# A nanobody against a Chryseobacterium transposase domain

The target is a Chryseobacterium protein containing a transposase IS111A/IS1328/IS1533 N-terminal domain.

Target sequence: MSKLSKKVIGVDVGAKFLTVSFTDNVNQDQVFNIQNNQRSILSFLKKFPTEDYCLAIEATGNYSSRILHLSLDNGFESSLINCMSVNIFQG

Starting nanobody: QVQLVESGGGLVQAGGSLRLSCTASGYISSLLIMAWYRQAPGKERELVAAIVGESLTNYADSVKGRFTISRDNTKNTVSLQMDSLKPEDTAVYYCNADMLEGGILSENEFWGQGTQVTVSS

Modelled complex:
């Protein structure tokens, strides 16, 4: 078992939708929206390995608490960032 | 709409192997995430493996190192190679797909009808 640098899932938080971005294991960038509700967030989070990905969450208001708390509760390293223009992190 | 059809289930001795296949048909824009779930009698359905895009995979801890998910996007097919099978892998296995349409992911909307896997000791 090796400890590898984690890739970043960027999350741009809106009231109704989250915009998710990440670079996969073959360096292809993926960007899409999911609904900002518990069911959609939990379904999405289950599909990513916590040992390989962390979340960087950007929001301009109070809409980020759900994704932040759910991701931490499900074993992700997650941080809230203060820059509205940063949606994608290089892995 | 999208239809998912599983195949490849059956009865196998412990230590054996099976390969499940799931083919998506119908009107398909983009199947961003494909996954296998399983449900044993008396238990809740659980994620077994997921593949996001072409190659990002995630596995339940109980199957890591034994199961391999892969996909063939030219045929809209996801497969689960199951090696070193154990009696506790006995379950109905369900194919699942999340379709990306208009930039929005439709999560857990498309399910196959399931294929039985039975592992005898």
């Amino acid at each position: 078992m090796s400890k590898l640098s984690k890739k970043v899932i960027g999350v741009d938080v809106g009231a109704k939708f989250l915009t998710v971005s990440f670079t996969d294991n073959v360096n292809q960038d993926q960007v899409f929206n999911i609904q900002n509700n518990q069911r959609s967030i939990l379904s999405f989070l289950k599909k990513f390995p916590t040992e390989d990905y962390c979340l960087a969450i950007e929001a301009t208001g109070n809409y980020s608490s759900r994704i932040l708390h759910l991701s931490l509760d499900n074993g992700f390293e997650s941080s809230l960032i203060n820059c509205m223009s940063v949606n994608i992190f290089q892995g | 709409q999208v239809q998912l059809v599983e195949s490849g289930g059956g009865l196998v001795q412990a230590g054996g192997s099976l390969r499940l296949s799931c083919t998506a048909s119908g009107y398909i824009s983009s199947l961003l995430i494909m996954a296998w779930y399983r449900q044993a009698p008396g238990k809740e359905r659980e994620l077994v493996a997921a593949i996001v895009g072409e190659s990002l995979t995630n596995y339940a801890d109980s199957v890591k190192g034994r199961f391999t998910i892969s996909r063939d996007n030219t045929k809209n097919t996801v497969s689960l190679q199951m090696d070193s099978l154990k009696p506790e892998d006995t379950a109905v296995y369900y194919c699942n797909a999340d379709m990306l349409e208009g930039g929005i992911l439709s999560e857990n909307e498309f399910w196959g009808q399931g294929t039985q896997v039975t592992v005898s000791s």

The site spans strands bearing target F17, F22 and F32, a helix bearing K47, and a loop containing F48. Numbering runs sequentially along each chain, without an antibody scheme. All structures and binding effects here are computed, not measured.

Each step makes substitutions in the parent, the best binder so far.

## Around target K47

Step 1. Binder N96 only grazes target K47. Does N96D make a better binder?

Prediction: Yes, and it becomes the parent. D96 forms a salt bridge with K47, so charge pairing probably explains the gain.

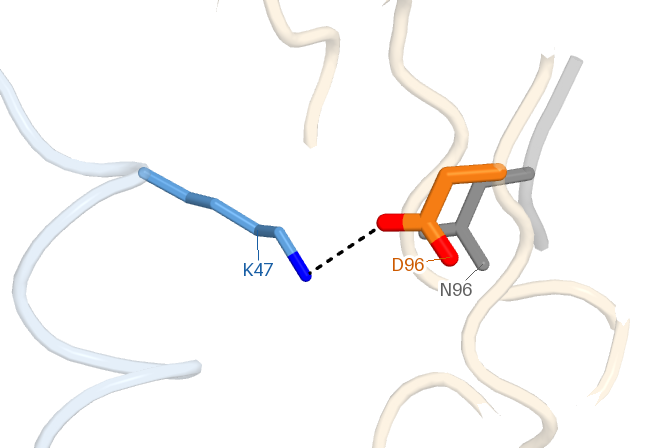
N96D beside target K47, with the old side chain gray, the new one orange and target residues blue. These views use one predicted model apiece and draw its polar contacts as dashes; a bond that most other predictions lack is treated as absent in the text.

Step 2. Binder D98 also forms a salt bridge with K47. How does binding shift, if at all, with D98E?

Prediction: It hardly shifts, and the parent stays. The longer acid keeps the bridge, apparently serving equally well, while binder V52 loses contact with target F48.

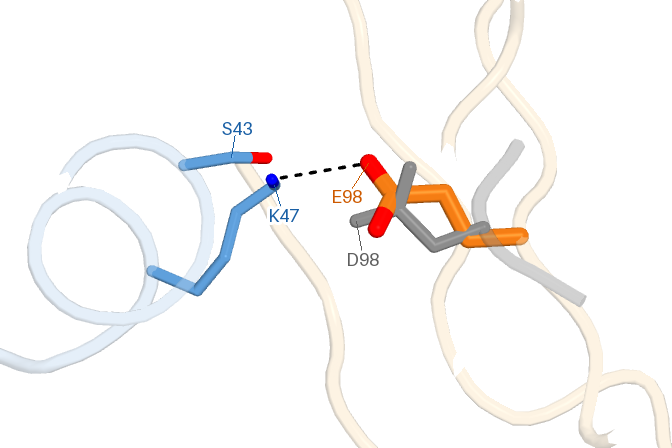
D98E with target S43 and K47.

## The hydrophobic face and its borders

Step 3. Binder V52 rests against target F48. Binder N58 hydrogen-bonds to the K46 backbone and touches K47, F48 and P49. How does V52L/N58D stack up against the parent?

Prediction: Far behind, with no reliable placement on the target. Leucine may fit poorly, or aspartate may be unable to donate the backbone hydrogen bond; the effects cannot be separated.

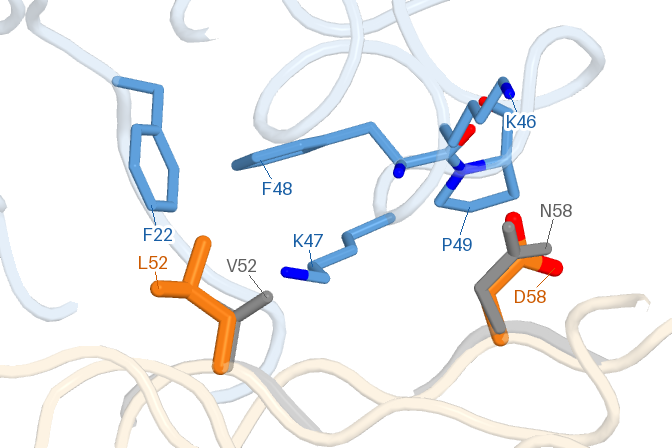
V52L/N58D laid onto the earlier pose, near target F22, K46 and F48.

Step 4. Binder L56 nestles among target F22, D24, F48 and Y53. Binder L105 contacts F32 and I34 and pairs its backbone with N33. How would L56K/L105A fare?

Prediction: Likely far worse than the parent. The binding pose is uncertain. Burying a charge and shortening a hydrophobic side chain could each be costly.

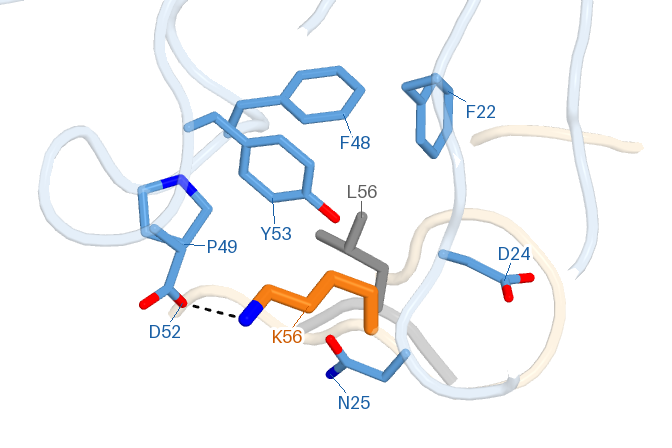
L56K among target F22, D24, F48 and Y53.

Step 5. Binder I33 lies against target K47, and binder T57 brushes N25 and P49. What does I33Q/T57Y do to the bound state?

Prediction: It is greatly destabilised, and no dependable pose emerges. Added polarity at 33 or bulk at 57 might be responsible.

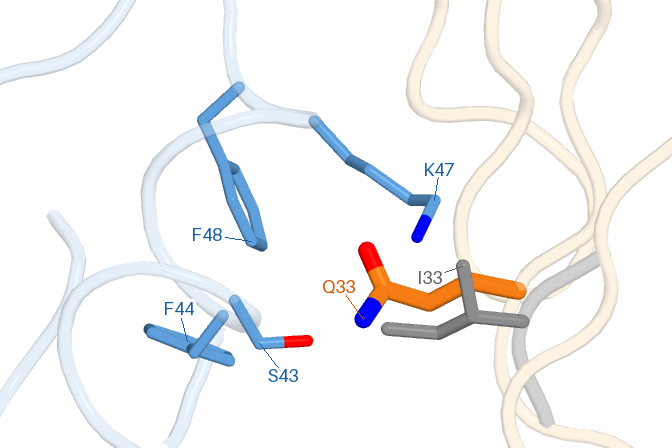
I33Q near target F44, K47 and F48.

Step 6. Binder L105 touches target F32 and I34, beside its backbone bond to N33. Is L105Y an improvement?

Prediction: No, it is a poorer binder, with an uncertain pose. A rigid, hydroxyl-bearing ring may not fit the space leucine fills.

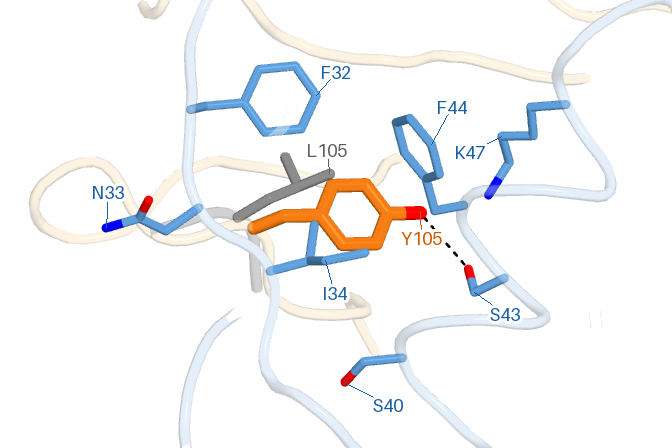
L105Y near target F32, N33 and I34.

Step 7. Binder T57 skims target N25 and P49, D98 pairs with K47, and L105 meets F32 and I34. How does binding shift with T57A/D98V/L105D?

Prediction: Sharply downward, without a trustworthy pose. Removing a salt bridge and putting an acid on a hydrophobic patch are both plausible causes.

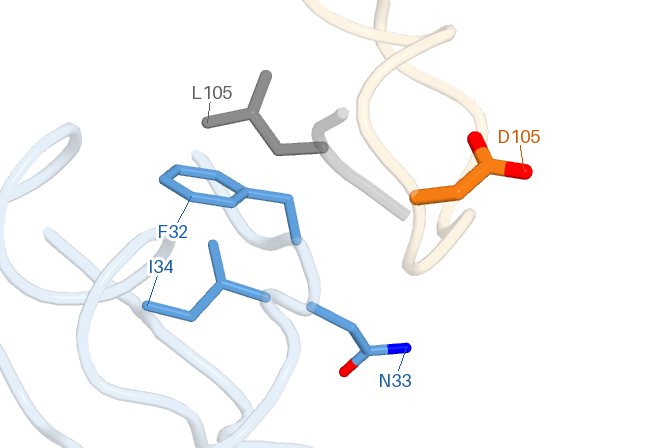
L105D laid onto the earlier pose, by target F32, N33 and I34.

Step 8. Binder N58 bonds to the target's K46 backbone and lies along K47, F48 and P49. How does N58K compare with the parent?

Prediction: Roughly level, so it is not kept. Lysine preserves these interactions and adds contact with K46, while binder E109 gains a salt bridge to target R39. Either hydrogen-bond donor seems adequate here.

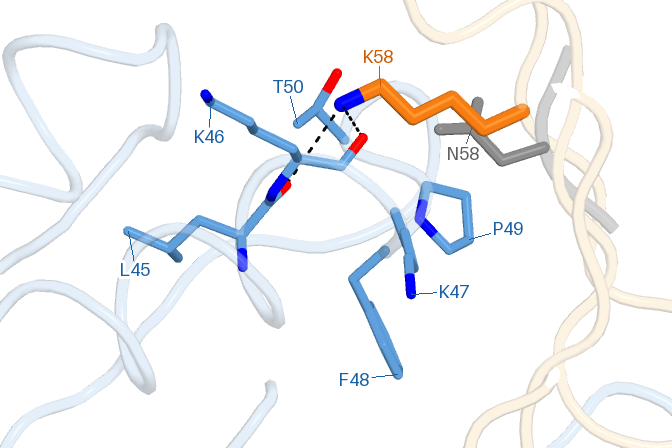
N58K beside target K46, K47, F48 and P49.

Step 9. Binder L32 leans on target F32. How would the binder fare with L32N?

Prediction: Likely worse. Asparagine scarcely reaches the ring. Binder I33 picks up F32 and binder E109 bonds to target S43, but these apparently fail to replace leucine's hydrophobic contact.

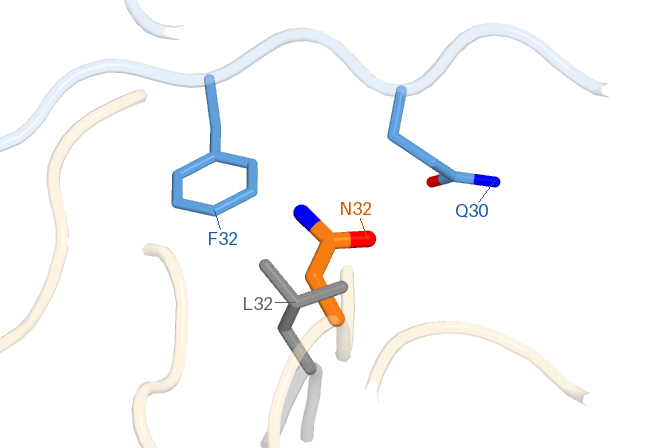
L32N with target Q30 and F32.

## CDR2 near target D24

Step 10. Binder G53 has no steady target contact. What is the impact of G53L on the bound state?

Prediction: It is stabilised, and this variant becomes the parent. L53 reaches target F22, D24 and Q30, and binder S55 gains a hydrogen bond to N25. Leucine probably fills space that glycine leaves empty.

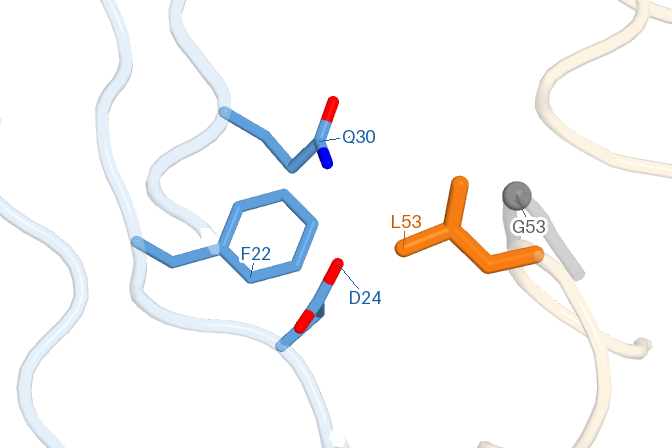
G53L with target F22, D24 and Q30.

Step 11. Binder S55 hydrogen-bonds to target N25. Does S55K make a better binder?

Prediction: No, a poorer one. Lysine makes only glancing contact with N25, suggesting that short serine suits this spot better. Binder N58, E107 and N108 also lose interactions with target F48, F44 and S43, respectively.

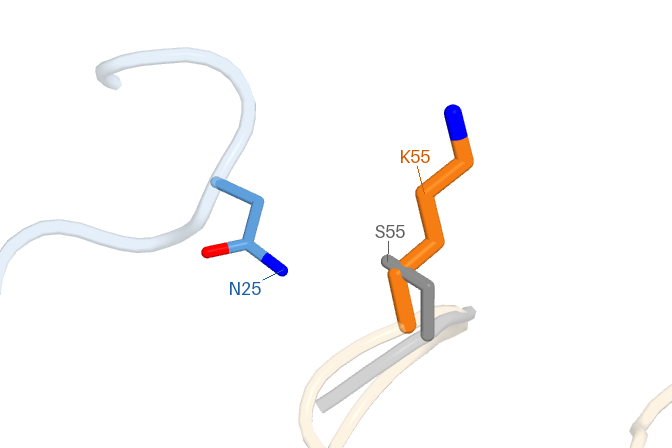
S55K beside target N25.

Step 12. Binder I33 and D98 both engage target K47, while L53 covers F22, D24 and Q30. Which way does I33D/L53I/D98V move binding?

Prediction: Steeply downward, leaving the pose unresolved. Exchanging the nonpolar and acidic roles around K47 may be harmful, as may the altered branching at 53; none is tested alone.

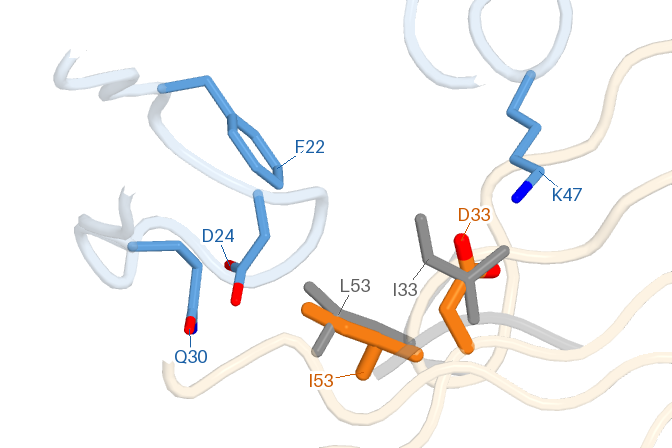
I33D and L53I laid onto the earlier pose, with target F22, D24, Q30 and K47.

## Contacts across CDR3 and CDR2

Step 13. Binder I104 sits against target F17. How does I104V stack up against the parent?

Prediction: About level, and the parent stays. Valine retains F17 and adds N33. Binder E107 trades target F44 for R39 and S40, and binder N108 loses its bond to S43. Gains and losses may cancel.

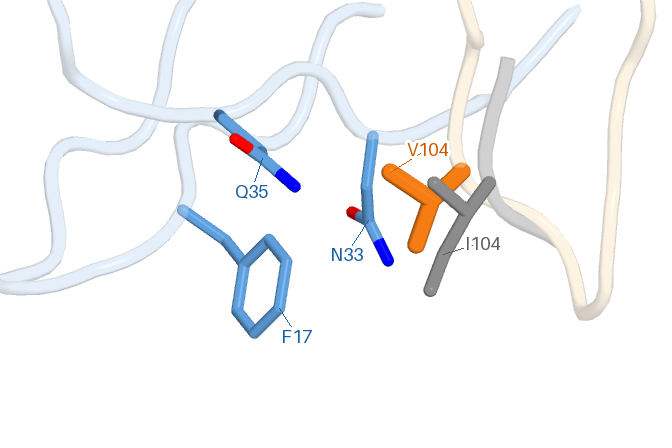
I104V near target F17, N33 and Q35.

Step 14. Binder V52 contacts target F48. How would V52I fare?

Prediction: Likely on par, so it is not adopted. Isoleucine keeps F48 without gaining another partner, while binder L47, E107 and N108 lose contacts. The extra carbon seems to offer little here.

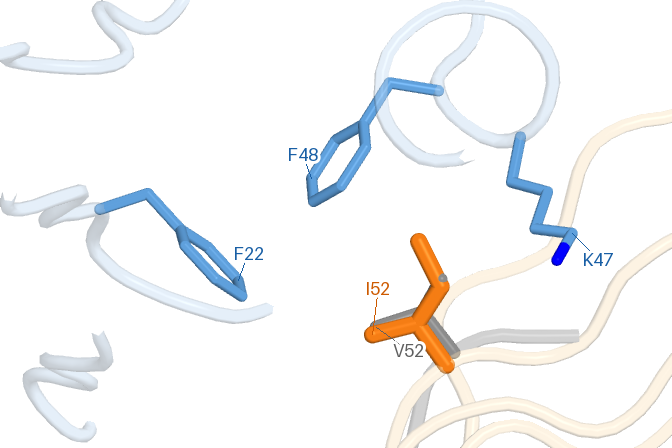
V52I with target F22, K47 and F48.

Step 15. Binder D98 pairs with target K47, and I104 touches F17. How does D98E/I104V affect the bound state?

Prediction: It is stabilised, and both substitutions carry forward. E98 keeps K47 and adds a hydrogen bond to S43; V104 meets F17 and N33. Binder Y37 gains a bond to K47 and E107 a salt bridge to R39, although contacts from E107 to F44 and N108 to S43 disappear. Neither substitution helped alone, so the benefit may depend on their combination or, for E98, on the presence of L53.

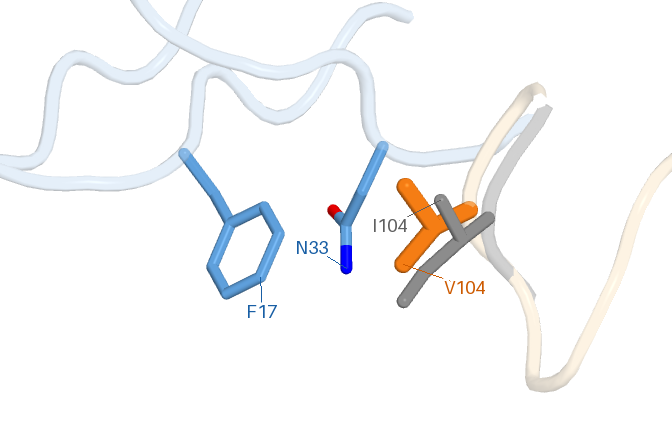
I104V with target F17 and N33.

Step 16. Binder V52 now only brushes target F22, K47 and F48, D96 grazes K47, and L100 touches F32. Is V52I/D96N/L100I a better binder?

Prediction: Yes, and it becomes the parent. I52 settles against F22 and F48, N96 hydrogen-bonds to K47, and I100 keeps F32. Binder A35, Y37 and L47 gain contacts around K47, while L32, L47 and L53 each lose one. D96 had already lost its salt bridge, which may explain why restoring asparagine is tolerated. No single substitution can take the credit.

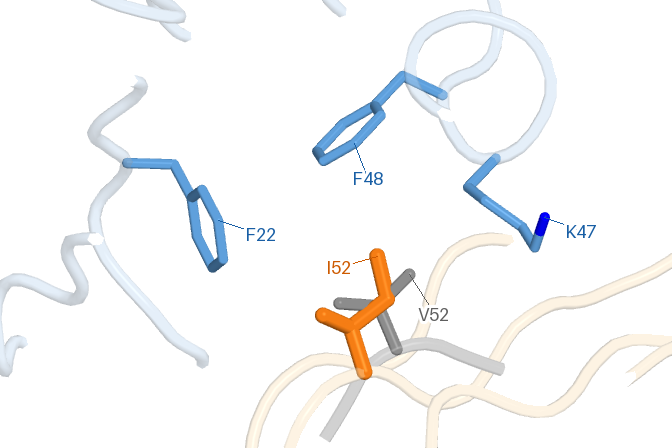
V52I among target F22, K47 and F48.

Step 17. Binder L56 contacts target F22, D24 and F48. How does binding shift with L56Q?

Prediction: Far downward, so leucine stays. Glutamine keeps F22 and D24 and hydrogen-bonds to N25 and Y53, but loses F48, and binder S55 rearranges its contacts. New polar bonds apparently cannot replace hydrophobic burial, consistent with the variant containing L56K.

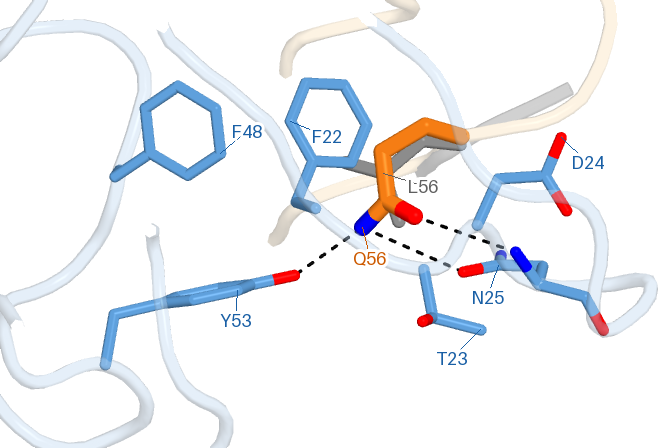
L56Q with target F22, N25, F48 and Y53.

## What this target wants

The best design comes from step 16 and carries V52I/G53L/D98E/L100I/I104V. It is predicted to bind far better than the start, with a confidently modelled interface.

Final nanobody: QVQLVESGGGLVQAGGSLRLSCTASGYISSLLIMAWYRQAPGKERELVAAIILESLTNYADSVKGRFTISRDNTKNTVSLQMDSLKPEDTAVYYCNAEMIEGGVLSENEFWGQGTQVTVSS

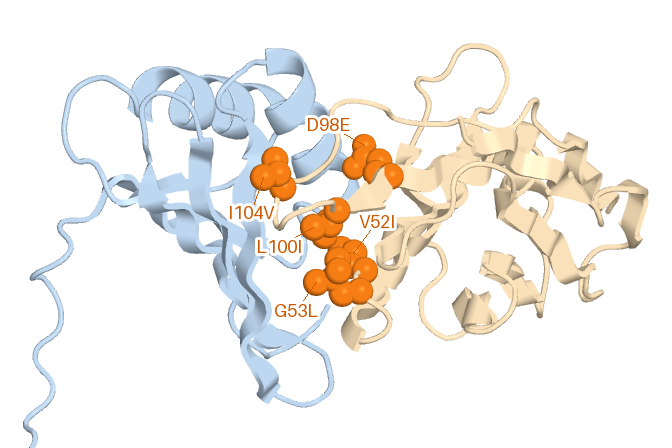
The final complex, with the target pale blue, the binder pale orange and side chains differing from the start as orange spheres.

The predictions favor aliphatic side chains against the target's aromatic face. Binder I52, L53 and L56 together cover F22 and F48, with the clearest evidence for the two leucines. Binder I100 and L105 meet F32, and valine or isoleucine at 104 suits F17. The backbones of binder G103 and L105 pair with target N33.

Around target K47, they favor nonpolar contact from binder I33, an acid at 98, and aspartate or asparagine at 96, depending on the neighbors. At the border, serine suits binder position 55, while 58 accepts asparagine or lysine.

They disfavor polar replacements for binder L32 and L56, lysine at 55 and tyrosine at 105. Removing the acid at 98 also looks risky, though it is tested only in combination. Extra hydrogen bonds are not expected to help when they come at the cost of the hydrophobic fit.